Mutational analysis of a nanobody designed against a bacterial glutaredoxin domain-containing protein

Target, a glutaredoxin domain-containing protein: MHMTGYKKIAVVTRLEIGCRISETDGLEIGMADIPIVYTLTVCPACDLLRETWRREGVDYEERRVDQSQDTLDEALDYGDSVPIILYPDGKVEIGFQGKTG

Starting nanobody (VHH): EVQLVESGGRLVRTGGSLRLSCAASGYTFSNYYDGWFRQAPGKEREVVAAISSSGSTTWYADSVKGRFTISRDNAKNTVYLQMNSLKPEDTAVYYCARLLRESGGYYLSGLQLYWGQGTQVTVSS

Modelled complex:
């Protein structure tokens, strides 16, 4: 694979993400009011988060990594264990109440 | 090489029932869990149901609880989705998926996700 082609692809992907998120569809990454959580569908620690935050009325955006390769690839940029919590202030937390998987 | 083959999708009337099957073959890693996902035209693929490799743990989307049942037959390496009380909004291509893991637990970097080709379910009003 030619390095020039790789760089071109990466630059387009970065610009598309920024444009798509902040300019074209109305989403505001990093300015969102609620956390983003990467999960697996069969995941006891993720279930604990789902149940706890449902009871407490905490809104969040769930992104299931078993739903698409793109979502799995996104999660891997932040960590190797779920749940992965991205807070609106940019803090990243791996796990929920000391539990993963 | 891992292959997943769905079958059983067809046209059914509202209120009808349908059983989907997913036969799996050709893998050397441990099965972590299997799932059924569906994709309606113009929508993102969504998880419908999932079942652990032992069969002891199941998960269902709220939209299908009480109507759909996931099950597995490990001797036949086959996963099923029993769909009862079907509604027009259940119309979609249904995909089975298998999540394999390398030994060592629940690390995302060690997971391998495989999809079948899909089977069309159409529910007429």
């Amino acid at each position: 694979m030619h390095m020039t082609g790789y760089k071109k692809i990466a630059v387009v992907t970065r610009l598309e993400i920024g444009c798509r998120i902040s300019e074209t569809d109305g989403l505001e990454i990093g300015m969102a009011d609620i956390p983003i959580v990467y999960t697996l569908t069969v995941c006891p620690a993720c279930d604990l988060l789902r149940e706890t935050w449902r009871r407490e009325g905490v809104d969040y955006e769930e992104r299931r990594v078993d739903q698409s390769q793109d979502t799995l690839d996104e999660a891997l940029d932040y960590g190797d264990s779920v749940p992965i919590i991205l807070y609106p202030d940019g803090k990243v937390e791996i796990g929920f109440q000391g539990k993963t998987g | 090489e891992v292959q997943l083959v769905e079958s059983g999708g067809r046209l059914v009337r509202t209120g009808g029932s349908l059983r989907l099957s997913c036969a799996a073959s050709g893998y050397t890693f441990s099965n972590y869990y299997d799932g059924w996902f569906r994709q309606a035209p113009g929508k993102e693929r969504e998880v419908v149901a999932a079942i652990s490799s032992s069969g002891s743990t199941t998960w269902y989307a709220d939209s299908v609880k009480g109507r759909f049942t996931i099950s597995r037959d490990n001797a036949k390496n086959t996963v099923y989705l029993q769909m009862n009380s079907l509604k027009p909004e259940d119309t979609a291509v249904y995909y089975c998926a298998r999540l394999l893991r390398e030994s060592g637990g629940y690390y995302l970097s060690g997971l391998q996700l495989y999809w079948g080709q899909g089977t069309q379910v159409t529910v007429s009003s």

The site on the target comprised a loop bearing Leu40, Thr41 and Val42, a largely polar stretch from Arg64 to Gln69, the helical residues Leu72 and Leu76, and a second loop containing Asp80 and Val82. The starting binder met it with all three complementarity-determining regions (CDRs) and several framework residues. Numbering is sequential along each chain and follows no antibody scheme.

All structures and binding effects were computed rather than measured and, however plausible, remain predictions. Each round mutated the best design so far, the incumbent, and was judged against it. Mutations always refer to the binder.

Round 1 tested S109P in CDR3, where Ser109 had hydrogen-bonded to target Asp80 through both backbone and side chain. The predicted verdict was a loss. Pro109 rested against target Leu76 and Asp80 but made neither bond, and binder Leu108 also lost a backbone bond to Asp80. Proline lacks an amide hydrogen and restricts the backbone, which probably disturbed this network.

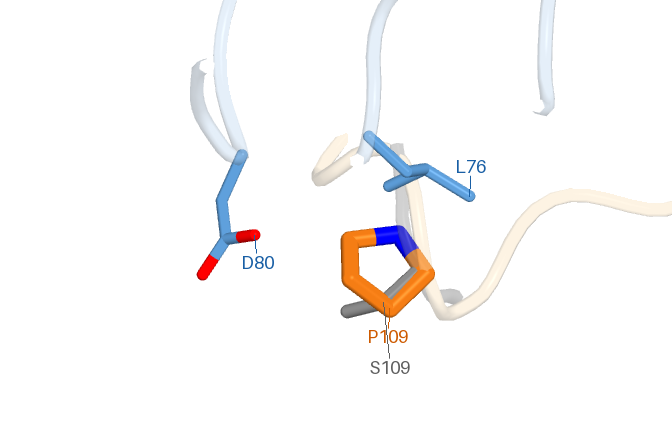
S109P beside target Leu76 and Asp80, with the old side chain in gray, the new one in orange and target residues in blue. Dashes in these pictures mark polar contacts in a single prediction; a bond that most other predictions lack is treated as absent in the text.

Round 2 introduced L108V/L111Y in CDR3. Leu108 had packed against target Leu72, Leu76, Asp80 and Val82 while bonding to Asp80 through its backbone, and Leu111 had touched target Leu40. Binding was predicted to become much weaker, and no reliable complex was obtained. Valine may have been too short or tyrosine too bulky, but their effects could not be separated.

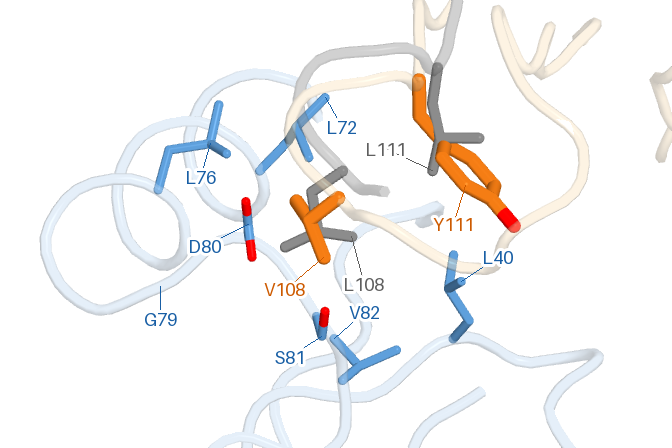
L108V/L111Y with target Leu40, Leu72, Leu76, Asp80 and Val82.

Round 3 combined L100V/L111F in CDR3, changing a leucine with no stable target contact and the one beside target Leu40. Predicted binding trailed far behind the incumbent's, and the binder could not be placed with confidence. Both double mutants put an aromatic ring at position 111, which suggested crowding there, although neither isolated that change.

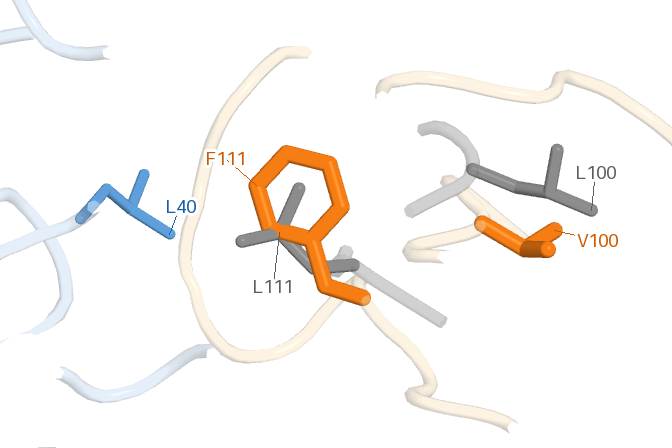
L100V/L111F with target Leu40.

Round 4 made Y107N, replacing a CDR3 ring that lay against target Asp80. In this binder, the mutation sharply reduced predicted binding and left the binding geometry uncertain. Asparagine may have been too short to cover the same surface.

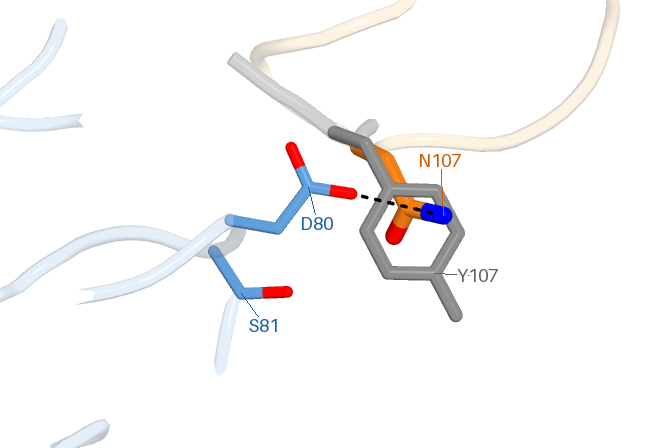
Y107N with target Asp80 and Ser81.

Round 5 tried Y107R at the same contact with target Asp80. The computed verdict was neutral, and the starting design remained the incumbent. Arg107 kept the packing and formed a salt bridge with Asp80. The position therefore seemed to accept either a ring or a long cationic side chain able to reach the aspartate.

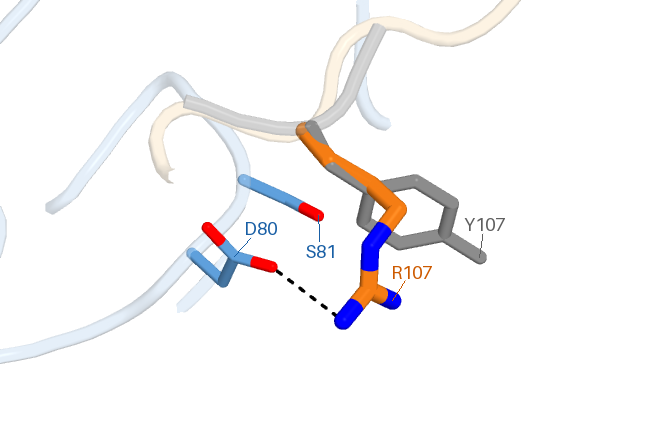
Y107R with target Asp80 and Ser81.

Round 6 tested R101F at a CDR3 arginine that had no persistent target contact. Binding was predicted to become stronger, and the variant became the incumbent. Phe101 packed against target Leu40, plausibly burying exposed hydrophobic surface. Elsewhere, binder Val47 gained a backbone hydrogen bond to target Gln67 and binder Leu99 reached target Asp66, while binder Tyr106 left target Gly101.

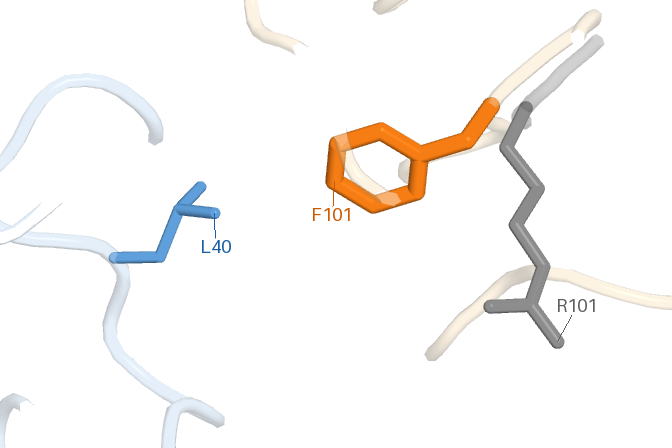
R101F with target Leu40.

Round 7 introduced F29S/E102S, in CDR1 and CDR3 respectively, where neither residue had consistently touched the target. Modelled binding surpassed that of the incumbent, and both mutations were carried forward. Neither serine made a lasting contact, and binder Leu113 lost its packing on target Asp66. The contacts did not explain the gain, nor could it be assigned to either mutation.

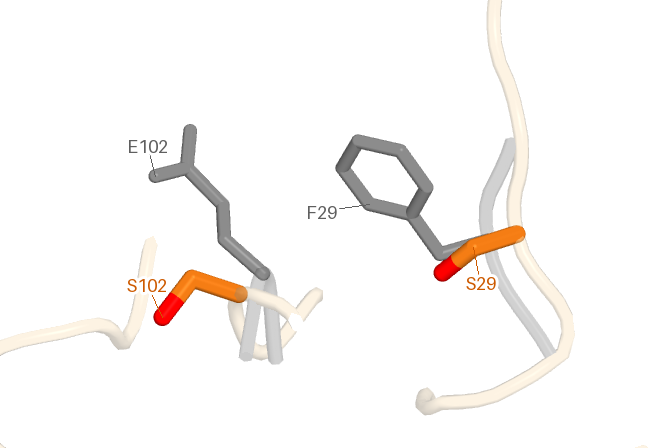
F29S/E102S, with no target residue near enough to be drawn.

Round 8 made L108D. Leu108 then lay against target Leu40 as well as Leu72, Leu76, Asp80 and Val82. The mutation greatly reduced expected binding, and no dependable pose emerged. A carboxylate would probably be costly to bury among these hydrophobic side chains and could be repelled by Asp80.

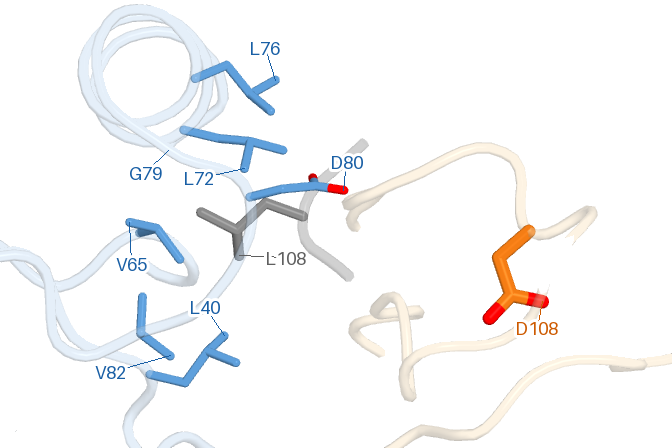
L108D laid onto the earlier design's pose, with target Leu40, Leu72, Leu76, Asp80 and Val82.

Round 9 tested S109R at the serine doubly bonded to target Asp80. The predicted result was neutral, so serine was retained. Arg109 lost the side-chain bond but kept the backbone one and packed against target Leu76, while binder Leu113 regained target Asp66. Set beside the proline variant, this suggested that backbone bonding mattered more here than the hydroxyl.

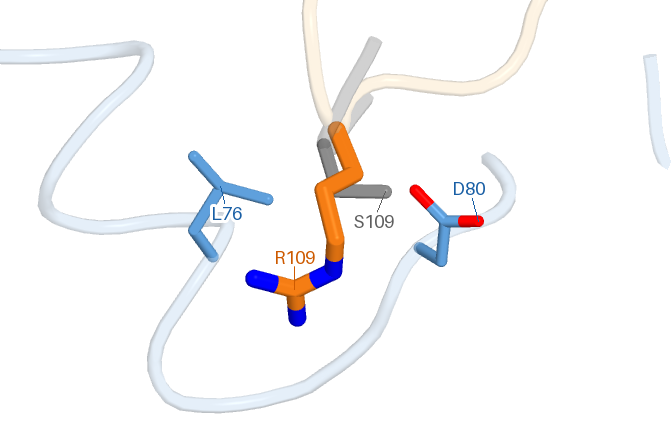
S109R with target Leu76 and Asp80.

Round 10 tried L108N at the leucine lodged among target Leu40, Leu72, Leu76, Asp80 and Val82. Binding was expected to be far weaker, and the complex could not be modelled reliably. Because asparagine is uncharged, repulsion alone seemed insufficient to explain this position's sensitivity. Lost hydrophobic packing was the likelier common cause.

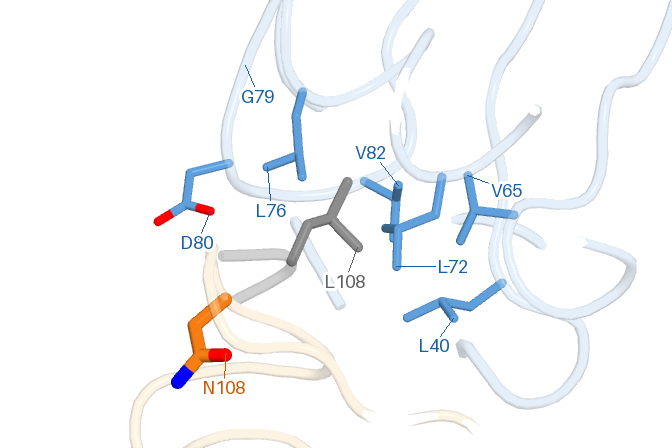
L108N laid onto the earlier design's pose, with target Leu40, Leu72, Leu76, Asp80 and Val82.

Round 11 made L99V, shortening a CDR3 residue that touched target Asp66. Predicted binding exceeded the incumbent's, and the mutation was kept. Val99 still touched Asp66, and binder Leu113 now packed against target Asp66 and Ser68, although binder Tyr33 lost packing on target Leu40 and Asp66. The change may have let neighbouring side chains settle more favorably.

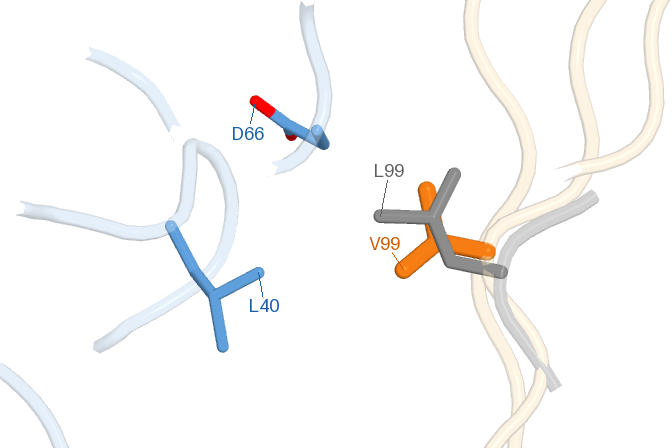
L99V with target Leu40 and Asp66.

Round 12 tested Y33L in CDR1. Tyr33 had packed against target Val42 and hydrogen-bonded to both Asp66 and the backbone of Thr41. In this binder, the mutation severely reduced computed binding. Leu33 kept only the Val42 contact, suggesting that hydrophobic bulk could not replace the tyrosine's polar bridge between two parts of the site.

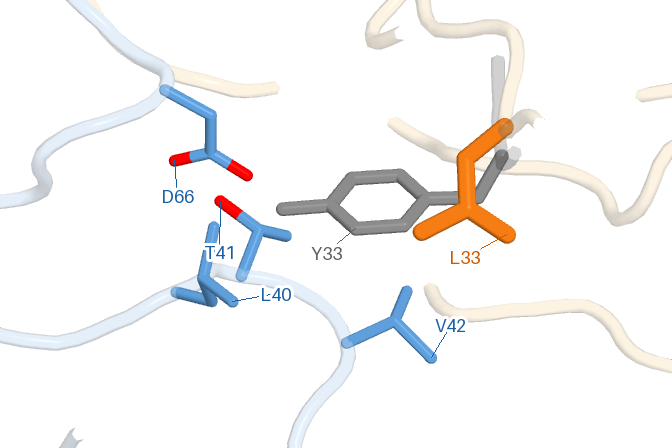
Y33L with target Leu40, Thr41, Val42 and Asp66.

Round 13 tried Y33A at the same tyrosine spanning target Thr41, Val42 and Asp66. The modelled verdict was a loss. Ala33 touched Val42 but made neither hydrogen bond, again implicating those bonds. Binder Ala50 gained contact with target Thr41, an adjustment that might explain why alanine cost less than leucine.

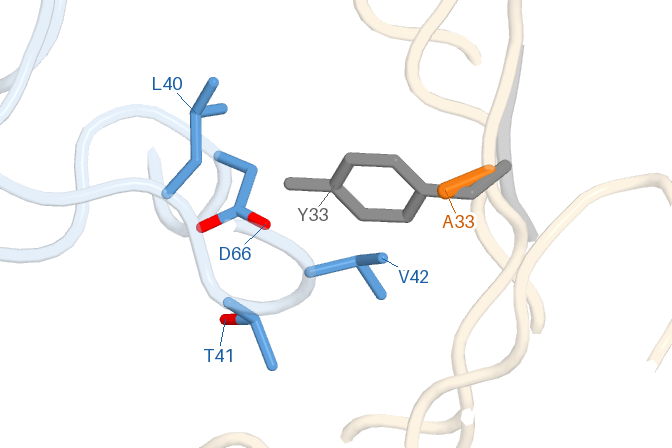
Y33A with target Leu40, Thr41, Val42 and Asp66.

Round 14 introduced V99R at the valine resting on target Asp66. Binding was predicted to be neither stronger nor weaker, and valine stayed. Arg99 kept that contact and bonded to the Asp66 backbone. Binder Tyr33 gained packing on Asp66, but binder Phe37 lost it, and binder Lys65 approached the like-charged target Arg54. These changes may have cancelled out. Since arginine was tolerated, small size alone was unlikely to explain valine's advantage over leucine.

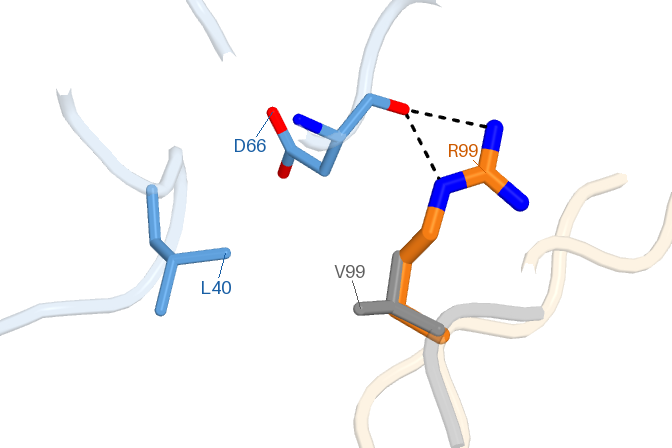
V99R with target Leu40 and Asp66.

Round 15 made W59S in CDR2, where the tryptophan had covered target Thr41 and Arg64. Computed binding resembled that of the incumbent, which was retained. Ser59 only grazed Thr41, but binder Val47 and Ala50 now packed against that residue, perhaps compensating for the missing ring.

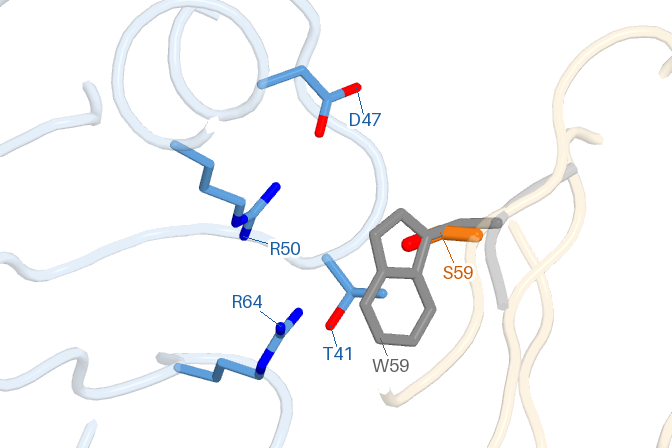
W59S with target Thr41, Asp47, Arg50 and Arg64.

Round 16 tested L108E at the leucine contacting target Leu72, Leu76, Asp80 and Val82. The mutation was predicted to reduce binding greatly. Glu108 held no stable contact and the binder shifted. Its Arg45 lost a backbone bond to target Gln67, and its Val47 and Trp59 left target Arg64. New contacts from binder Tyr33, Val47 and Leu111 to target Leu40, Gln67 and Leu76, respectively, apparently did not compensate. A longer polar side chain seemed no better suited to the hydrophobic patch than the shorter ones.

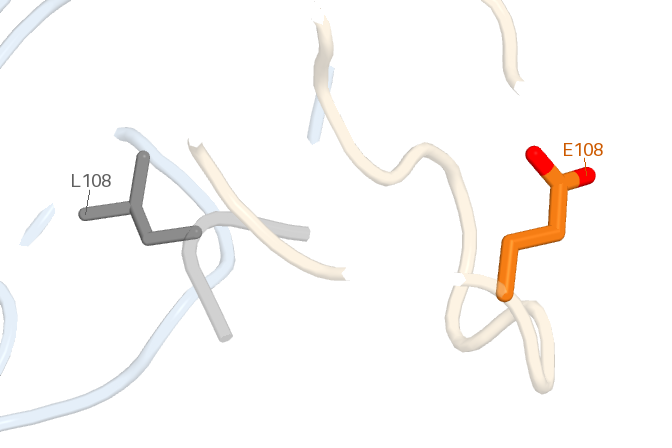
L108E, with the old binder laid onto the new pose and no target residue near enough to be drawn.

The best design overall carried F29S/L99V/R101F/E102S. Its interface was modelled with confidence, and its predicted binding was far better than that of the starting nanobody.

Final sequence: EVQLVESGGRLVRTGGSLRLSCAASGYTSSNYYDGWFRQAPGKEREVVAAISSSGSTTWYADSVKGRFTISRDNAKNTVYLQMNSLKPEDTAVYYCARVLFSSGGYYLSGLQLYWGQGTQVTVSS

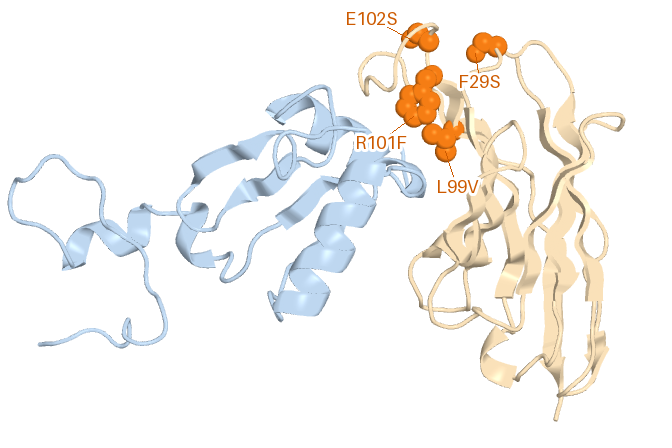
The whole final complex, with the target in pale blue, the binder in pale orange and side chains that differ from the start as orange spheres.

Taken together, the predictions favored a binder anchored by Leu108 on the hydrophobic patch of target Leu72, Leu76 and Val82, with the backbone of positions 108 and 109 bonded to target Asp80 and tyrosine or arginine at 107 lying against it. They favored Tyr33 as a second anchor, bridging target Thr41 and Asp66, and phenylalanine at 101 over target Leu40. Beside target Asp66, valine at 99 was preferred to leucine, with arginine comparable to valine, whereas the large ring at 59 appeared dispensable. Serines at 29 and 102 helped as a pair for reasons the contacts did not reveal. The changes to avoid were acidic or polar residues at 108, proline at 109, asparagine at 107, loss of the hydrogen-bonding tyrosine at 33 and, less certainly, aromatic residues at 111.